# Nanobody design against a DUF3775 domain-containing protein

Target, a DUF3775 domain-containing protein from Roseobacteraceae: MTDSRKNSEPITRGIVNALTAAEGVVAAFANAERAGVLNEEQFEHLSNLRRGELSAENFSRDWIATLRDLASSLEPAILGETQTWFVHDECDMSGGHEESATTEQGDALIWLRSSFKNLADRLSDVVKLQNAEELARELKK

Starting nanobody, numbered sequentially like the target: QVQLQESGGGLVQAGGSLRLSCAASGSVSRFPFMGWYRQAPGKQREFVAISGRSTTYEAGSVKGRFTISRDNAKNTVYLQMNSLEPEDTAVYYCNVETSRDEYWGQGTQVTVSA

A model of the two together, with the target as the first chain:
Amino acid sequence: MTDSRKNSEPITRGIVNALTAAEGVVAAFANAERAGVLNEEQFEHLSNLRRGELSAENFSRDWIATLRDLASSLEPAILGETQTWFVHDECDMSGGHEESATTEQGDALIWLRSSFKNLADRLSDVVKLQNAEELARELKK
Amino acid sequence: QVQLQESGGGLVQAGGSLRLSCAASGSVSRFPFMGWYRQAPGKQREFVAISGRSTTYEAGSVKGRFTISRDNAKNTVYLQMNSLEPEDTAVYYCNVETSRDEYWGQGTQVTVSA
Repeated sequence: MTDSRKNSEPITRGIVNALTAAEGVVAAFANAERAGVLNEEQFEHLSNLRRGELSAENFSRDWIATLRDLASSLEPAILGETQTWFVHDECDMSGGHEESATTEQGDALIWLRSSFKNLADRLSDVVKLQNAEELARELKK
Repeated sequence: QVQLQESGGGLVQAGGSLRLSCAASGSVSRFPFMGWYRQAPGKQREFVAISGRSTTYEAGSVKGRFTISRDNAKNTVYLQMNSLEPEDTAVYYCNVETSRDEYWGQGTQVTVSA
């Protein structure tokens, strides 16, 4: 790995990676839309992403929190599309393991949750790189 | 409780092919989604592909070259990587998501030489 362009290349690559993650959200949103599983609030937030309103100004710390909140907000709906049961092992005092199955609607919600978490993580990576660059500049003063 | 085992990585010349495998085992017998991410040295982790039980999606940067597939009976996901380029050099991670939890493999190295 070369470090010759650390301050500019890593941040630029981080932004491209975040935009790739945003494309994944759009794909998951389209899939969830076809499955009919979005509420009005989720639809509104995702419609803003679909219109390409993700920019440096939109990739603030507020967007990271918003995406994580959106992912968490899907949990009740995912649970509602999930059936869980216990499978016994008669030879084991602990009693076996849990199994689960989800509906097609639940699958769409799980993908959407995953896409929100991934985008939030990629935006967090960009913020960390920006902070590291700022610290490095301060230490050179 | 899930354990993931990736395999199939290695060194290959540009233009070559590799097939990655990831087998899932543990306390969950069916998985809604299984997928692949990758991380090159000095870069952040990047989405590559995801497979649901009947749906697939590959990232635009690899579409046409990489194909994800899945054997639901074995809880195993595959990534067929063709027309490999040096830019594909990375550690490839298997990812599994259930309704409640997310799991990651330890990764398998793919190196594409010019």

All structures and binding effects here were computed rather than measured.

## Step 1: S27P/R100I/E102T

S27P/R100I/E102T weakened predicted affinity. In CDR1, S27 had rested against target H97, while CDR3 residues R100 and E102 had contributed little contact. The variant could not be placed reliably, leaving the cause unclear.

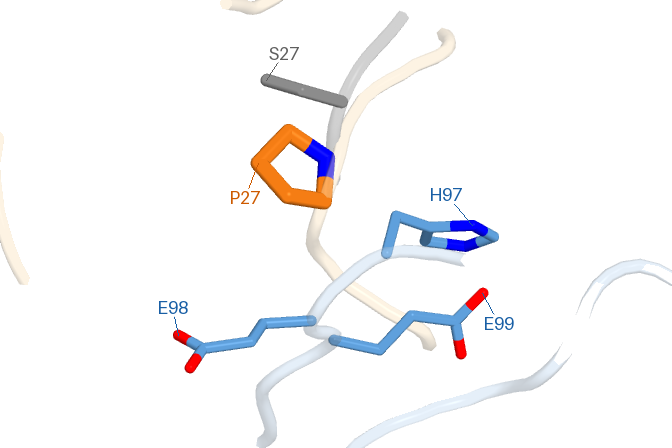
S27P near target H97, E98 and E99, with the old side chain gray, the new one orange and target residues blue. In every panel, a dashed line is a polar contact in that particular model; the text goes by what most predictions agree on, which may be fewer bonds.

## Step 2: F33I/G52I/E102D

Following F33I/G52I/E102D, predicted binding was better, and this became the baseline. In CDR1, I33 kept the phenylalanine's contacts with target D107 and I110 but lost W111. In CDR2, I52 reached that tryptophan, which glycine had not, plausibly supplying useful hydrophobic packing. D102 made no lasting contact.

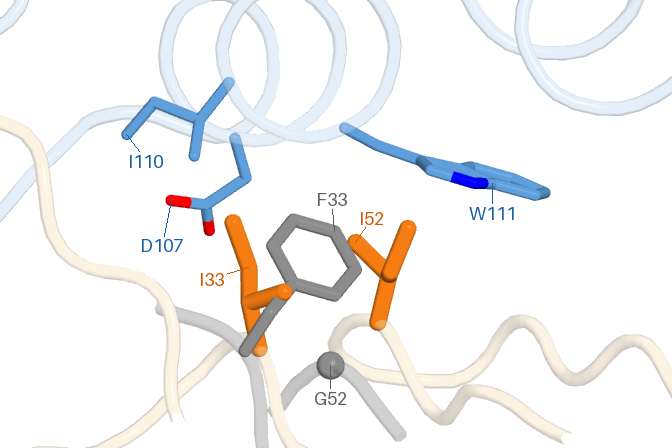
F33I and G52I beside target D107, I110 and W111.

## Step 3: S29R/I33H/S99V

With S29R/I33H/S99V, the modelled complex was less stable. Binder R29 touched target E99 as serine had, H33 added a hydrogen bond to the target D107 backbone and packing on W111, and V99 reached target I78. These extra contacts did not explain the decline.

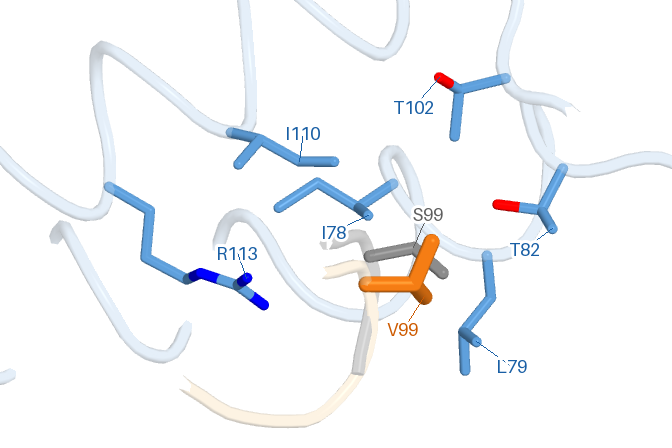
S99V near target I78, T82 and R113.

## Step 4: V28S/I52G/S99I

The predicted effect of V28S/I52G/S99I was a decrease in binding. Binder I99 gained target T102, and S28 gave up only a marginal contact. Glycine at 52 surrendered target W111, and neighboring R53 lost packing on target E104 and D107, suggesting that the isoleucine had supported this part of CDR2.

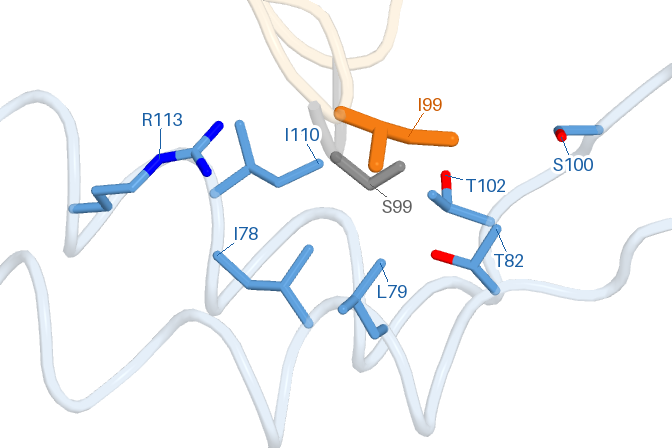
S99I near target T82, T102 and R113.

## Step 5: I52G/S54T/E97Y

Carrying I52G/S54T/E97Y, the binder was predicted to fall far short of the baseline. No dependable complex emerged. S54 had lacked stable contacts, but the other changes removed the side chain packed on target W111 and the charge paired with target R113. Either may have mattered.

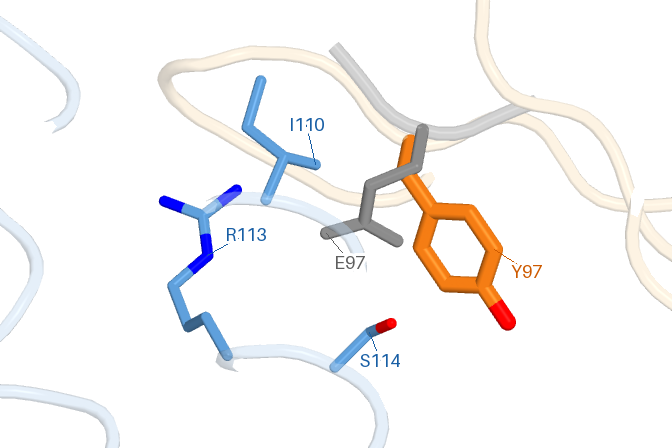
E97Y near target I110, R113 and S114.

## Step 6: Y57H/E97I/R100A

Predicted binding under Y57H/E97I/R100A was roughly preserved, and the baseline stayed. Binder H57 kept target W111 but lost A27, while I97 packed on target I110 and S114. The salt bridges from binder E97 to target R113 and binder R100 to target E98 disappeared, so neither seemed essential.

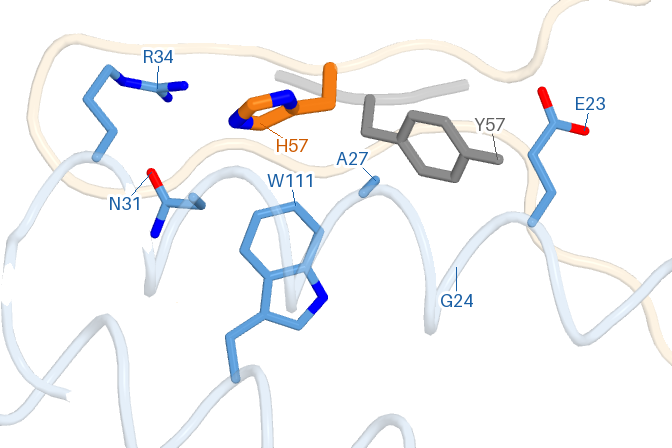
Y57H near target A27, N31 and W111.

## Step 7: V28R/P32A/N95Q

V28R/P32A/N95Q improved predicted affinity and was carried forward. Binder R28 met target H97, A32 added target I110 to the proline's contact with D107, and Q95 made no stable contact. Binder S29 and R30 gained hydrogen bonds to target S100, so removing proline may have helped CDR1 settle along that strand.

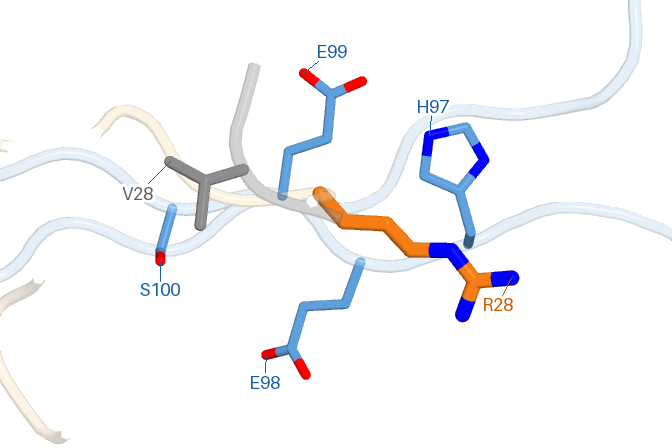
V28R near target H97, E98, E99 and S100.

## Step 8: A32K/R53K/T55W

After A32K/R53K/T55W, the target was expected to be bound far less well. The complex could not be modelled with confidence. Binder R53 had formed a salt bridge with target D107 and hydrogen bonds to the T102 and T103 backbone, a network lysine might not sustain. Added bulk at 32 and 55 could also have crowded the target's D107–W111 helix.

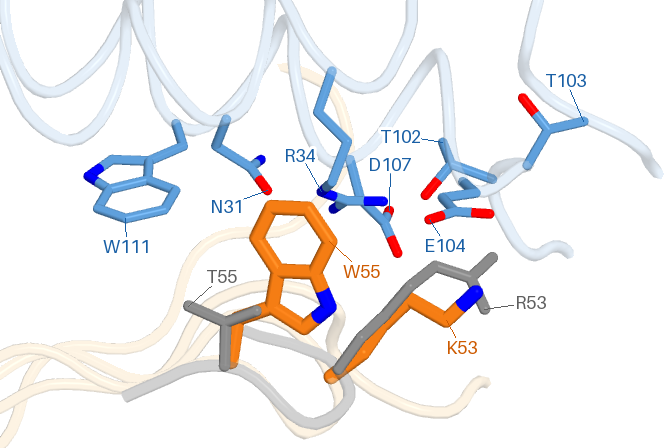
T55W and R53K near target T102, D107 and W111, superposed on the baseline complex.

## Step 9: R30S/I52V/E97R

Once the binder acquired R30S/I52V/E97R, the computed complex was much less stable. The binder shifted, and S30 lost the arginine's bonds to target S100, T102 and D107. V52 kept the isoleucine's partners. R97 replaced a salt bridge to target R113 with a like charge, which was probably unfavorable.

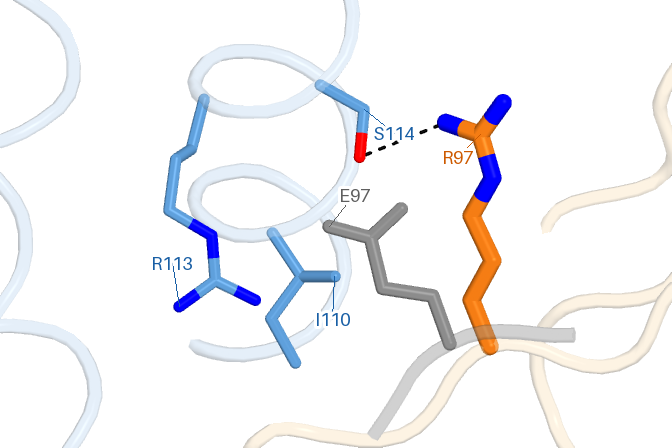
E97R beside target I110, R113 and S114.

## Step 10: R30Y/R53Y/E97D

For R30Y/R53Y/E97D, the prediction was a large decrease in binding. No credible arrangement was found. Both binder arginines had paired with target D107, and neutral tyrosines could not replace that charge. Aspartate at 97 kept its charge but shortened its reach.

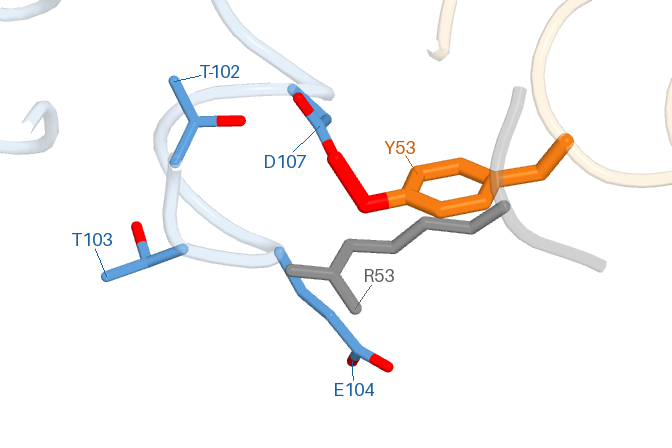
R53Y near target T102, E104 and D107.

## Step 11: I50T/E97P/S99V

With I50T/E97P/S99V included, the binder was predicted to outbind the baseline, and replaced it. T50 still touched target W111, and P97 packed on target S114, giving up the R113 salt bridge. V99 added target I110 while keeping its backbone bond to R113.

The binder shifted, bringing framework F47 onto target E23 and G24 and ending a like-charge contact between binder K43 and target R13. S99V had also appeared in the unfavorable step 3, so the gain probably depended on the combination.

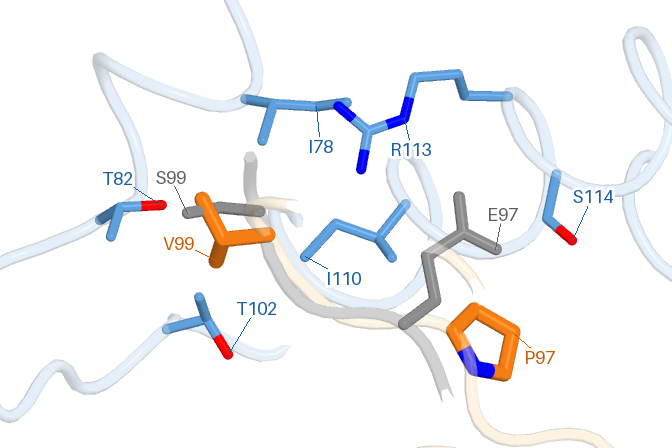
S99V and E97P near target T82, I110, R113 and S114.

## Step 12: R53K/Y57L/P97E

Modelled binding under R53K/Y57L/P97E was severely impaired. The variant's position was too uncertain to assign contacts. Besides losing R53 again, it lacked the tyrosine that had packed on target A27 and W111 and hydrogen-bonded to N31, a bond unavailable to a leucine side chain.

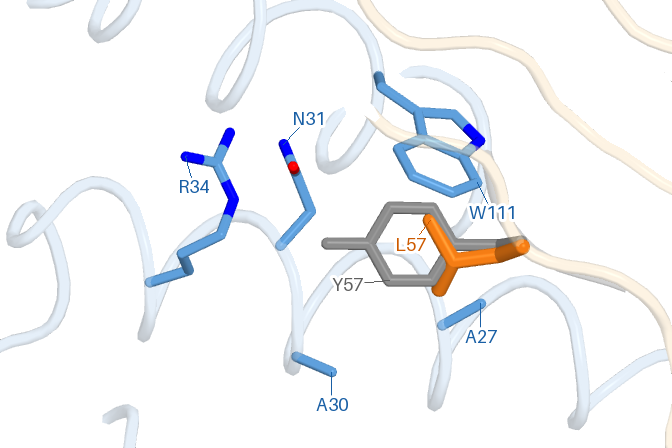
Y57L near target A27, N31 and W111, superposed on the baseline complex.

## Step 13: I52V/R53I/Y57K

I52V/R53I/Y57K greatly weakened predicted affinity. No reliable structure resulted. These CDR2 residues had together covered target N31, D107 and W111, and isoleucine at 53 could not form the salt bridge to D107. Their separate effects remained unresolved.

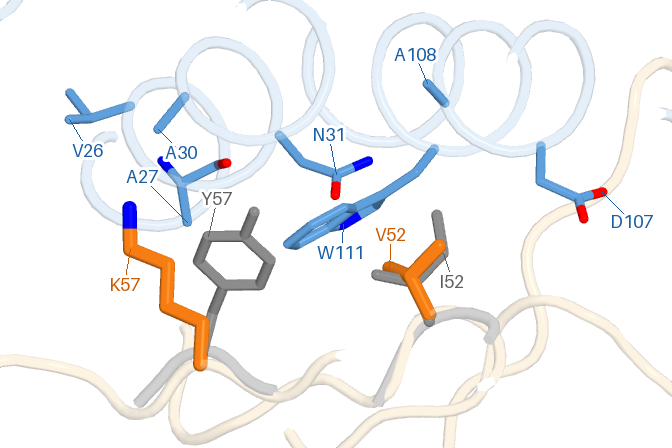
Y57K and I52V near target N31, D107 and W111, superposed on the baseline complex.

## Step 14: S27N/Q95M/P97D

Following S27N/Q95M/P97D, predicted binding was far poorer. Binder N27 only grazed target H97, and M95 lost the glutamine's hydrogen bond to target S114. D97 restored a salt bridge to target R113, but binder F47 left target E23 and G24, and binder K43 again approached target R13. The bridge apparently did not compensate.

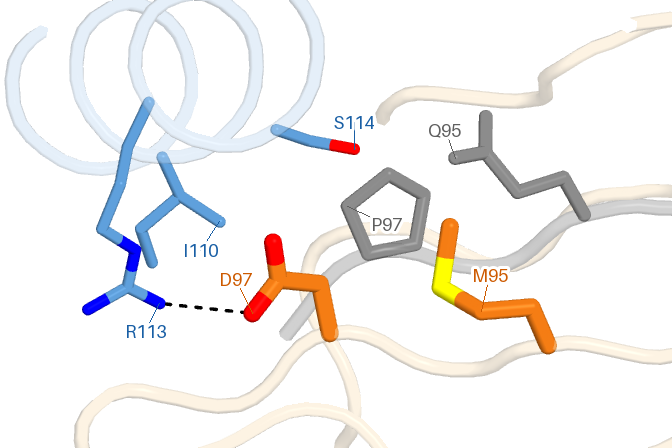
P97D and Q95M near target I110, R113 and S114.

## Step 15: R53L/T98M/D102L

Given R53L/T98M/D102L, the complex was expected to be much less stable. The binder docked differently, with L53 against target F59, W63 and I64, M98 on target L49, and L102 on target E23 and V26. The old residues' bonds to target D107, R113 and S114 were gone, suggesting that they had helped define the site.

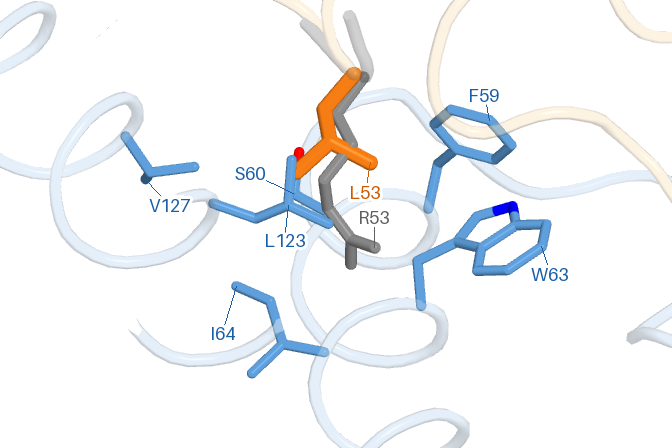
R53L near target F59, W63 and I64, with the baseline binder superposed on the variant.

## Step 16: R28F/I52Y/R100L

The computed effect of R28F/I52Y/R100L was a steep decrease in binding. Binder F28 packed on target S100, and L100 lost the salt bridge to target E98. Y52 gained target A108 and a hydrogen bond to N31, but its bulk may have driven the accompanying shift, which pulled binder F47 off target E23, G24 and A27.

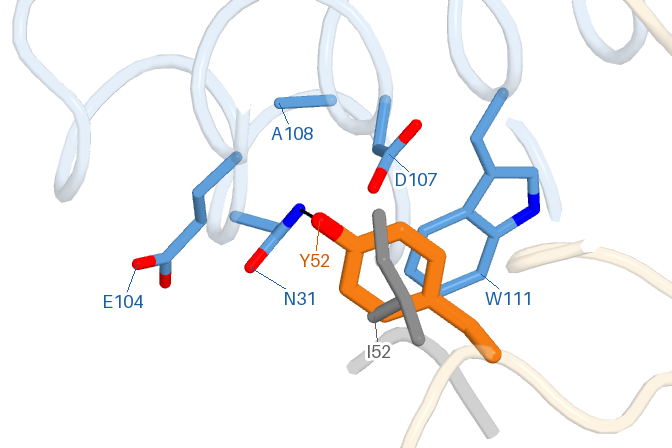
I52Y near target N31, D107, A108 and W111.

## Step 17: R28V/P97E/V99S

With R28V/P97E/V99S, the binder was predicted to underperform the baseline. V28 remained peripheral, E97 regained its salt bridge to target R113, and S99 lost target I110. Binder F47 again left target E23 and G24 although T50 remained, suggesting that P97 and V99 had helped hold the favored orientation.

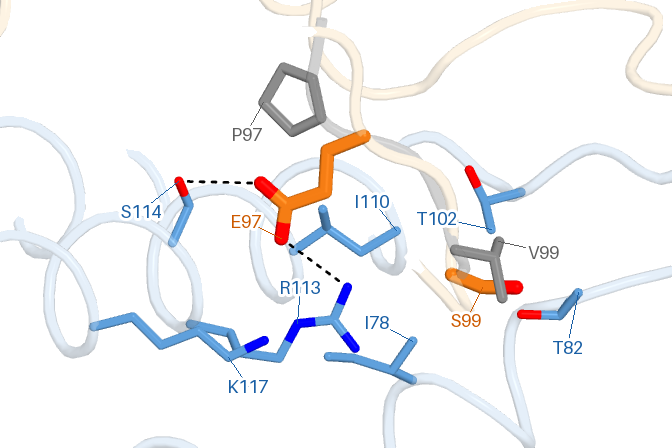
V99S and P97E near target T82, I110, R113 and S114.

## The final design

The best design came from step 11 and combined V28R/P32A/F33I/I50T/G52I/N95Q/E97P/S99V/E102D. Its predicted binding far exceeded that of the start, with moderate confidence in the modelled interface.

Final sequence: QVQLQESGGGLVQAGGSLRLSCAASGSRSRFAIMGWYRQAPGKQREFVATSIRSTTYEAGSVKGRFTISRDNAKNTVYLQMNSLEPEDTAVYYCQVPTVRDDYWGQGTQVTVSA

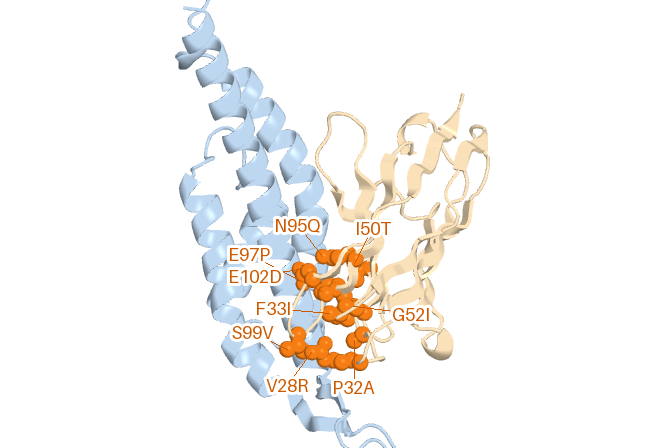
The final complex, with the target pale blue, the binder pale orange and side chains differing from the start as orange spheres.

## What the target wanted

No step isolated a single change, so these preferences are inferences. The predictions favored covering the target helix that bears D107, I110 and W111 with compact side chains at binder positions 32, 33, 50 and 52. Isoleucine suited 52, where variants with glycine, valine or tyrosine all fared worse. Aromatic binder residues F47 and Y57 bridged target W111 and the helix bearing A27, although histidine at 57 was tolerated in one combination.

The clearest preference was for binder R53, paired with target D107 and the T102 backbone. Every variant replacing it, even with lysine, was predicted to bind far worse.

In CDR3, the predictions favored P97 together with the small hydrophobic V99, backbone bonds from 98 and 99 to target R113, and polar side chains at 95 and 102 bonding to target S114. They argued against removing binder R30, adding bulk around target W111, or pursuing a salt bridge from binder 97 at the expense of the F47 contacts.